The target is the large ribosomal subunit protein eL22 from Eutheria.

Target sequence: MAPVKKLVAKGGKKKKQVLKFTLDCTHPVEDGIMDAANFEQFLQERIKVNGKAGNLGGGVVTIERSKSKITVTSEVPFSKRYLKYLTKKYLKKNNLRDWLRVVANSKESYELRYFQINQDEEEEEDED

Starting binder: GEEEEEEIRRYERKIELALKKGNAKELKKLLKKIRRKAKRNKKFRYLFIKAIKAYIKLIRKQKQ

A model of the two together, with the target as the first chain:
Amino acid sequence: MAPVKKLVAKGGKKKKQVLKFTLDCTHPVEDGIMDAANFEQFLQERIKVNGKAGNLGGGVVTIERSKSKITVTSEVPFSKRYLKYLTKKYLKKNNLRDWLRVVANSKESYELRYFQINQDEEEEEDED
Amino acid sequence: GEEEEEEIRRYERKIELALKKGNAKELKKLLKKIRRKAKRNKKFRYLFIKAIKAYIKLIRKQKQ
């Protein structure tokens, strides 16, 4: 019996190079100074794909929110730095830029943290 | 220790007063002073976050 030729459309399954980035807004959202749904909508309206904003490239970029974390998934090349840029724009528009920093806490994620006075970011050993 | 707690309460009252008066400039000044103290004191750090919330609410209201 010959193996089934399911005729999987090879052209549509290149390498599954799906990029996924997460924005963790837990602190400012739980503190009540930022609205995660509003930020999600801002990203939907501002992310440009091929020079056009507002439609997420017809669906090649998707945005999902789980509580206070926003995940941006892209099937096309998409810059993590571009996401940081848009996040900073949102913070400035909402008068949060003086108090919040966008910090890369992994290769694929950002976190919003409160700004330190002298910009020392090394207080992560404050568990003692 | 007791003087430090009294200082925090004084700032809390000043923040509340500035918020009631709608004085965003004064509230921002207080925030800068509290930020400096929050660097070394957990109690001032909590106050700082609380005051940020008040400040943001105030400016959003005034921008409307």

Every structure and binding outcome here comes from computation, and nothing has been measured.

What happens if the binder takes four replacements: lysine 28 to arginine, arginine 35 to leucine, isoleucine 49 to glutamate and isoleucine 56 to glutamate? The variant is a far poorer predicted binder and cannot be placed reliably, so the start remains the working design. The isoleucines lay against the target's Tyr114 and Leu96, where charged side chains probably fit badly.

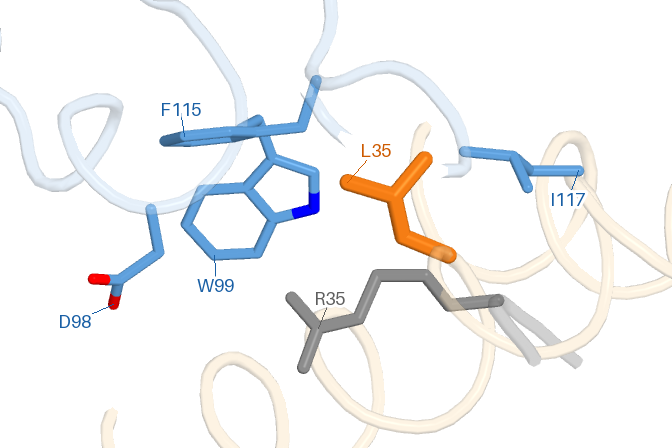
Arginine 35 to leucine near the target's Asp98, Trp99 and Phe115, with the old side chain gray, the new orange and target residues blue. In every panel, a dashed line is a polar contact in that particular model; the text follows the consensus of the predictions, so the two can differ.

What about isoleucine 56 to leucine with arginine 60 to asparagine? Predicted binding is about the same, and neither is kept. In a shifted pose, Leu56 reaches the target's Ile33 and Asn95 as well as Leu96, while Asn60 loses the hydrogen bond to the target's Ile33 backbone. Gain and loss may cancel.

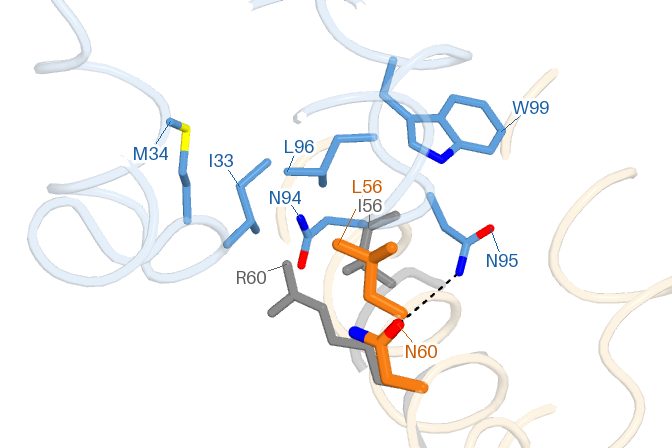
Isoleucine 56 to leucine and arginine 60 to asparagine, with the target's Ile33, Asn95 and Leu96.

How do leucine 31 to phenylalanine and lysine 63 to leucine fare? By the model, this variant is less likely to bind, and its placement is uncertain. Leu31 rested against the target's Trp99, while Lys63 only grazed the target's Asn95. Crowding by the larger ring is one possible cause.

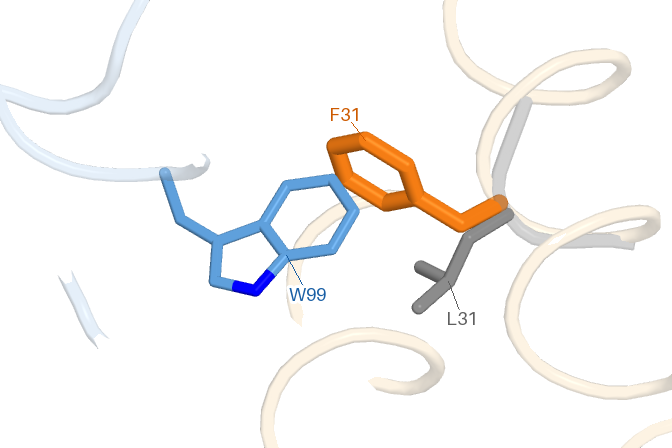
Leucine 31 to phenylalanine beside the target's Trp99, with the variant laid onto the earlier pose.

Do arginine 35 to alanine and arginine 36 to lysine matter? They leave predicted binding essentially unchanged and are not retained. Arg35 had only brushed the target, so little is lost there. Lys36 now meets the target's Ile117, and the binder's Arg45 forms a salt bridge with the target's Asp31, without evident benefit.

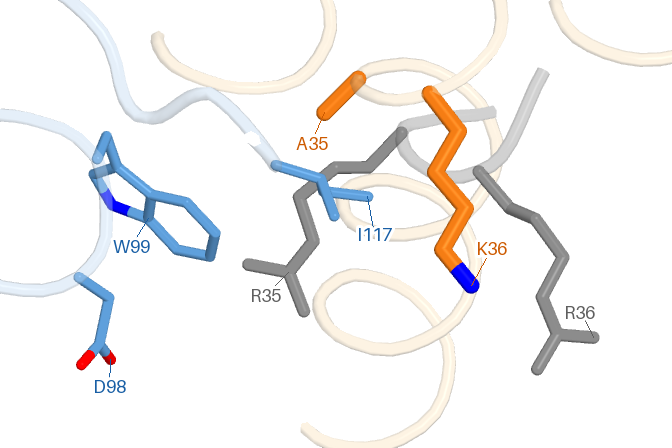
Arginine 35 to alanine and arginine 36 to lysine, near the target's Asp98, Trp99 and Ile117.

What if arginine 40 to histidine accompanies isoleucine 56 to leucine? The result is a far better predicted binder and becomes the working design. The pose moves, Leu56 spans the target's Ile33, Asn95 and Leu96, and the binder's Arg35 reaches the target's Phe115. Position 40 has no lasting contact before or after. Leu56 made the same contacts earlier without a net gain, so neither replacement can claim sole credit.

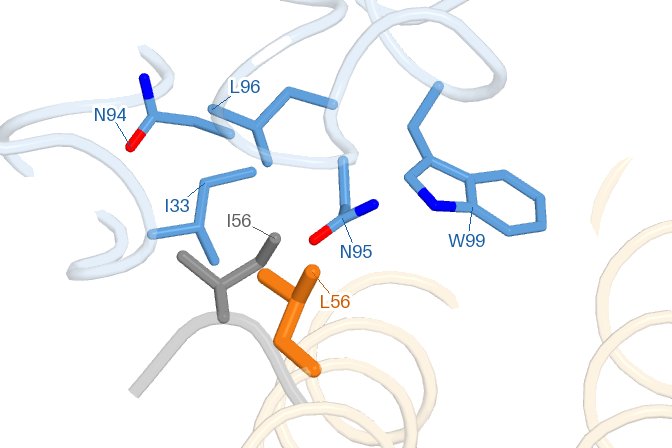
Isoleucine 56 to leucine among the target's Ile33, Asn95 and Leu96.

What follows from lysine 28 to aspartate, arginine 35 to lysine, arginine 36 to lysine and phenylalanine 48 to leucine? The model makes binding much less likely. Position 28 loses its salt bridge to the target's Asp98, position 35 its hydrogen bond to that residue's backbone, and position 48 its contact with the target's Trp99 and Tyr114. A new salt bridge from Lys36 to the target's Glu125 apparently cannot compensate.

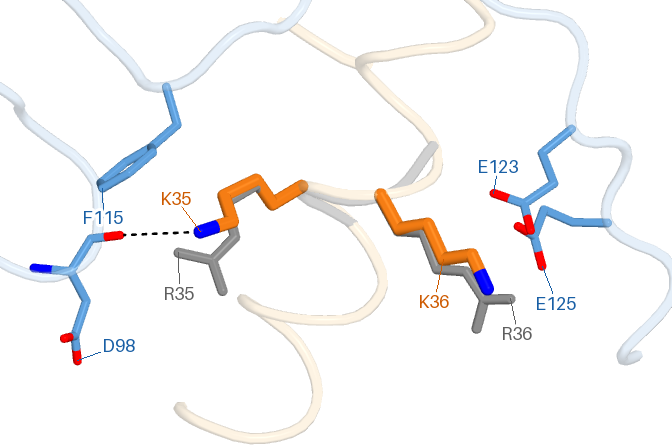
Arginines 35 and 36 to lysine near the target's Asp98, Phe115 and Glu125, with the old binder laid onto the new pose.

And lysine 28 to aspartate with arginine 45 to glutamine? This too is a far poorer predicted binder. Asp28 leaves the target's Asp98 and Trp99, plausibly because two acidic side chains repel. Gln45 gives up a faint contact with the target's Tyr114, the pose shifts, and the binder's Arg35 loses its hydrogen bond.

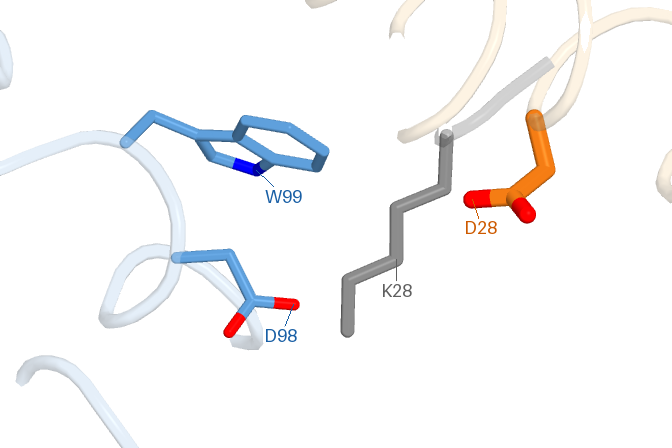
Lysine 28 to aspartate beside the target's Asp98 and Trp99.

What does isoleucine 52 to alanine do alone? Binding becomes far less likely by the model, which finds no dependable pose. Ile52 touched the target's Ile33, Trp99 and Tyr114 at once, and a methyl group is presumably too small to fill that hydrophobic space.

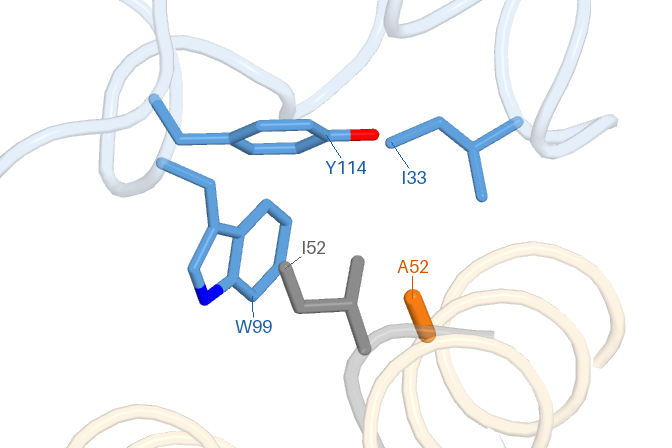
Isoleucine 52 to alanine amid the target's Ile33, Trp99 and Tyr114.

How about arginine 45 to proline? It gives a much poorer predicted binder. Pro45 touches the target's Ile117, but the pose changes, parting the binder's Lys28 from the target's Trp99 and its Leu56 from the target's Asn95. Proline restricts the backbone and may disturb the third helix, where it sits.

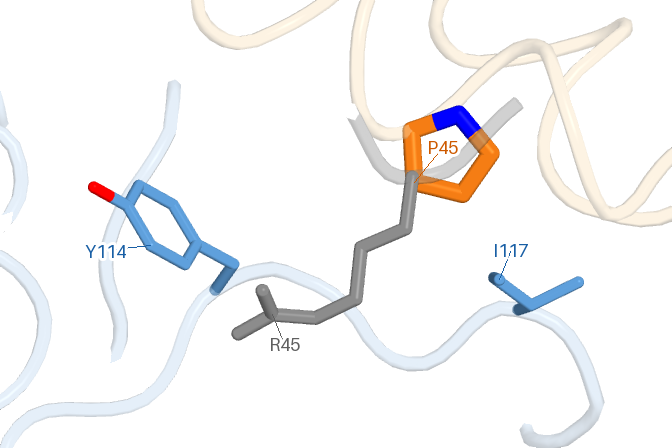
Arginine 45 to proline near the target's Tyr114 and Ile117.

Where do lysine 28 to serine, arginine 36 to histidine, arginine 45 to asparagine and leucine 56 to threonine lead? The variant is far less likely to bind, by the model, and has no trustworthy placement. Serine cannot reproduce the salt bridge to the target's Asp98, and threonine offers less hydrophobic surface to the target's Ile33 and Leu96. Either could contribute.

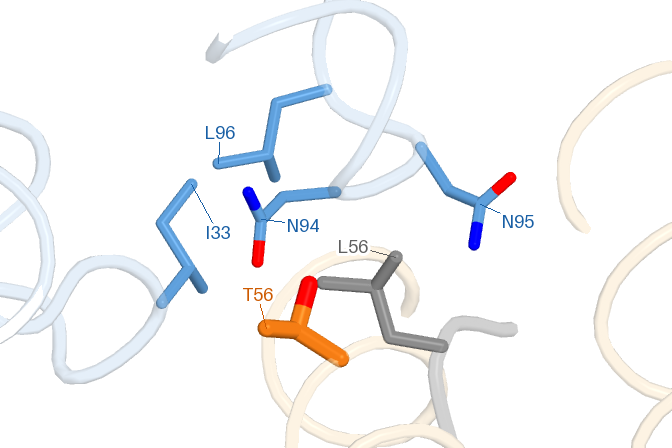
Leucine 56 to threonine near the target's Ile33, Asn95 and Leu96.

What comes of lysine 28 to tyrosine, lysine 33 to arginine, isoleucine 49 to valine and isoleucine 59 to alanine? Together they make a poorer predicted binder. Tyr28 trades the salt bridge with the target's Asp98 for a hydrogen bond, and Val49 keeps the target's Asp31 but loses Tyr114. Ala59 still meets the target's Asn95, and the binder's position 33 stays out of contact. The cost cannot be assigned to one replacement.

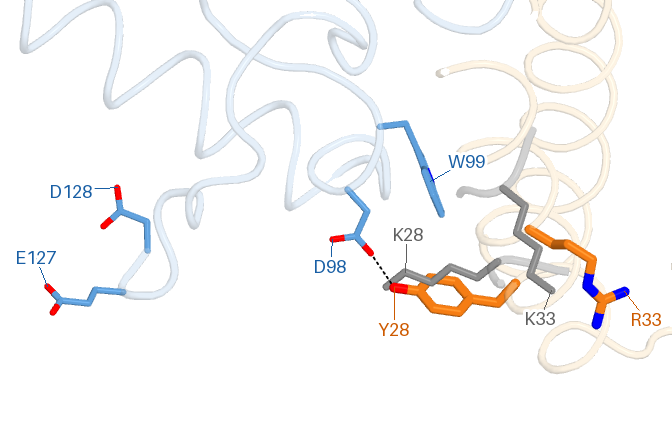
Lysine 28 to tyrosine and lysine 33 to arginine, with the target's Asp98, Trp99, Glu127 and Asp128.

Does isoleucine 49 to leucine make a difference? Yes, it yields a far poorer predicted binder. Leu49 retains the target's Tyr114 but loses Asp31 as the pose shifts. The side chains are equal in size, which suggests that branching shape matters here.

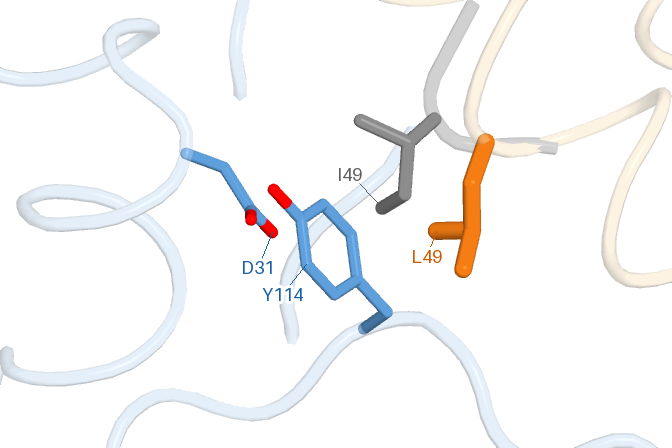
Isoleucine 49 to leucine with the target's Asp31 and Tyr114.

What is the effect of lysine 53 to isoleucine? The model rates binding as less likely. Ile53 still touches the target's Ile33 but leaves Gly32, and its side chain cannot donate the hydrogen bond that lysine made to the target's Asp31 backbone, a likely reason for the decline.

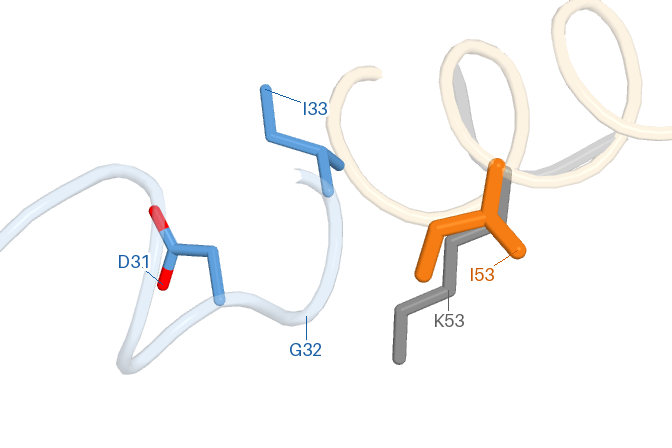
Lysine 53 to isoleucine by the target's Asp31, Gly32 and Ile33, with the old binder laid onto the new pose.

How does asparagine 41 to serine turn out? This variant is a better predicted binder and takes over as the working design. Neither side chain at this loop position holds a target contact, but the binder's Arg45 gains a salt bridge to the target's Asp31. The loop may help position the third helix, though that bridge appeared earlier without a gain.

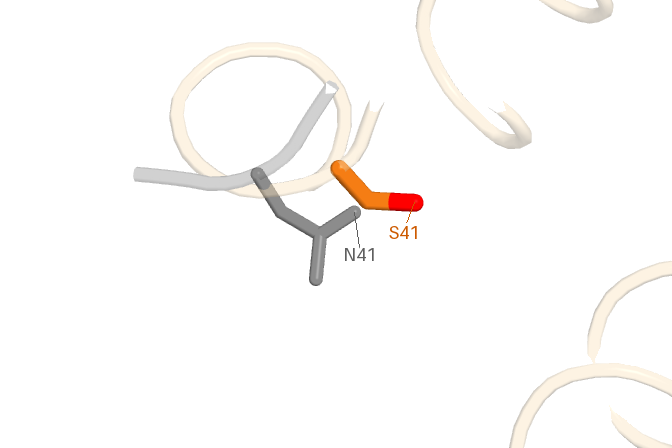
Asparagine 41 to serine, with no target residue close enough to draw.

What if the replacements are lysine 28 to glutamate, leucine 31 to isoleucine, lysine 39 to leucine and tyrosine 55 to alanine? By the model, binding is far less likely. Ile31 and Leu39 preserve their contacts, but Glu28 loses the target's Asp98 and Trp99, Ala55 also loses Trp99, and the binder's Arg35 drops its hydrogen bond. Charge repulsion and reduced cover for the tryptophan may both count.

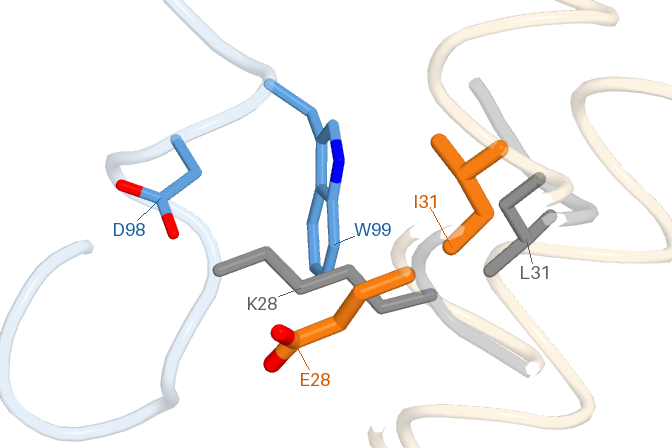
Lysine 28 to glutamate and leucine 31 to isoleucine beside the target's Asp98 and Trp99.

What about leucine 31 to methionine, arginine 35 to methionine, arginine 36 to alanine and leucine 56 to isoleucine? A far poorer predicted binder results. Positions 31 and 36 keep their partners. Met35 lies against the target's Trp99, Phe115 and Ile117 but forfeits the hydrogen bond to Asp98's backbone, and Ile56 loses the target's Asn95. The extra hydrophobic contact seems not to cover these losses.

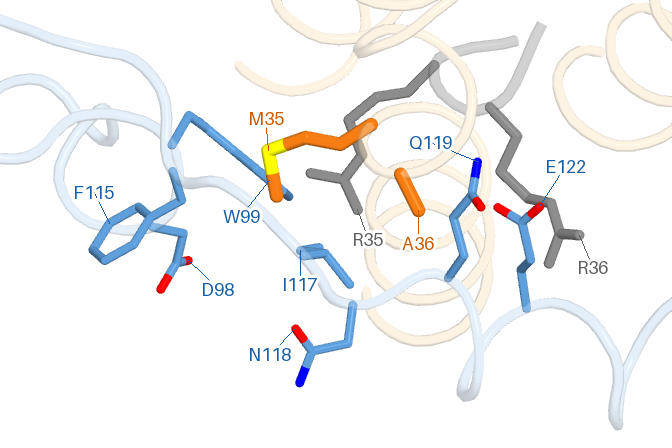
Arginine 35 to methionine and arginine 36 to alanine, near the target's Asp98, Trp99, Phe115 and Ile117.

How do leucine 31 to arginine and arginine 60 to lysine compare? The pair is much less likely to bind, by the model. Arg31 adds a hydrogen bond to the target's Asp98 backbone and touches Phe115, but the binder's Lys28 slips off the target's Trp99. Lys60 loses a hydrogen bond to the target's Asn94 backbone. That loss, or the cost of burying a charge at 31, may be responsible.

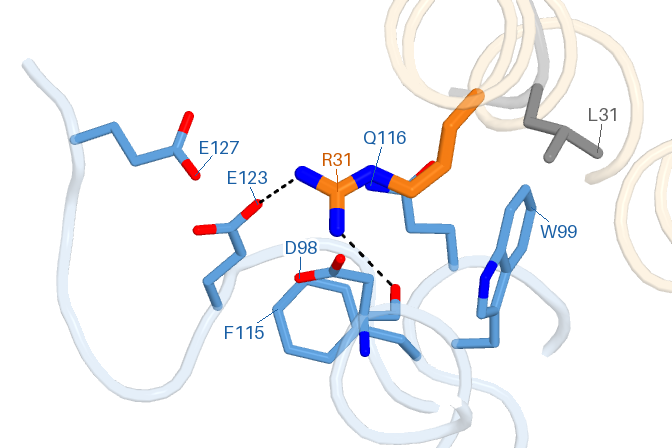
Leucine 31 to arginine near the target's Asp98, Trp99 and Phe115.

Does lysine 21 to glutamate change anything? The variant is about as likely to bind, by the model, and is not adopted. This first-helix position has no persistent target contact with either charge, which probably explains its tolerance.

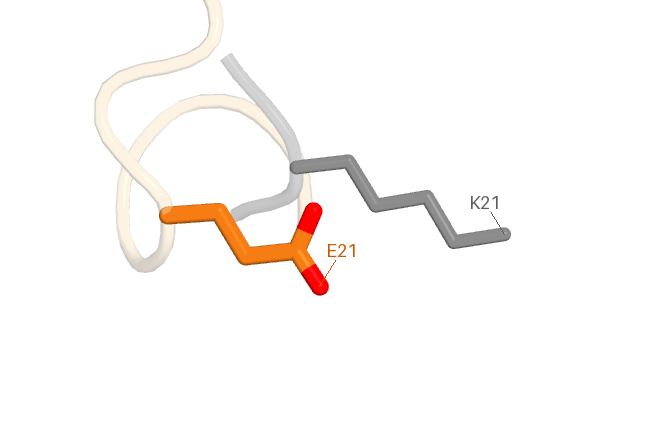
Lysine 21 to glutamate, with no target residue near enough to show.

What happens with glutamate 3 to arginine, lysine 28 to histidine, isoleucine 52 to leucine and isoleucine 59 to valine? The variant is a better predicted binder, and all four are kept. His28 hydrogen-bonds to the target's Asp98 and stays against Trp99. Leu52 holds the target's Ile33 and Trp99 but releases Tyr114, while the binder's Leu56 regains the target's Ile33. Val59 keeps the target's Asn95, and Arg3 stays clear of the interface. These contacts do not single out a cause.

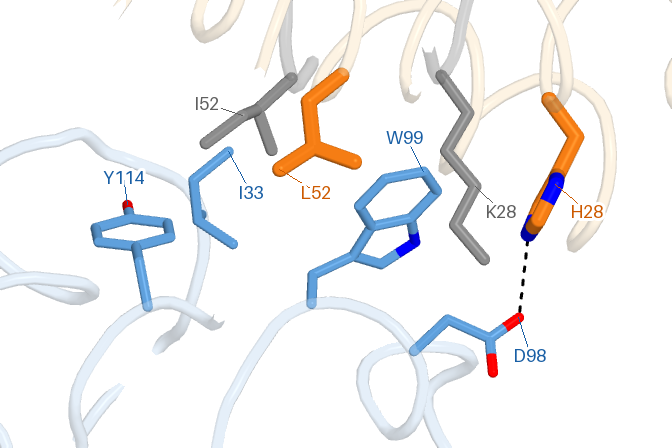
Isoleucine 52 to leucine and lysine 28 to histidine, with the target's Ile33, Asp98, Trp99 and Tyr114.

This last variant is the best overall, a far better predicted binder than the start, with a confidently modelled interface.

Final binder: GEREEEEIRRYERKIELALKKGNAKELHKLLKKIRRKAKHSKKFRYLFIKALKAYLKLVRKQKQ

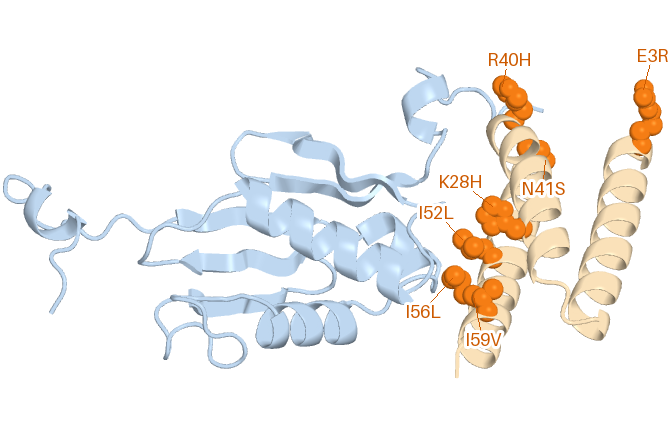
The final complex, with the target pale blue, the binder pale orange and side chains that differ from the start as orange spheres.

The predictions favor a binder whose second and third helices surround the target's Trp99, using Leu31, Phe48, Tyr55 and a sizeable aliphatic side chain at 52. They favor isoleucine at 49, against the target's Asp31 and Tyr114, and leucine at 56, against its Ile33, Asn95 and Leu96.

Around this core, they favor hydrogen-bond donors and positive charges: histidine or lysine at 28 for the target's Asp98, and Arg35, Lys53 and Arg60 for the backbone of the target's Asp98, Asp31 and Asn94, respectively. The binder's Arg45 and Lys39 add salt bridges to the target's Asp31 and Asp120.

The clearest things to avoid, by the model, are alanine at 52, leucine at 49, proline at 45 and isoleucine at 53, each tested alone. Acidic residues at 28 also accompany much poorer predicted binding, though always alongside other replacements.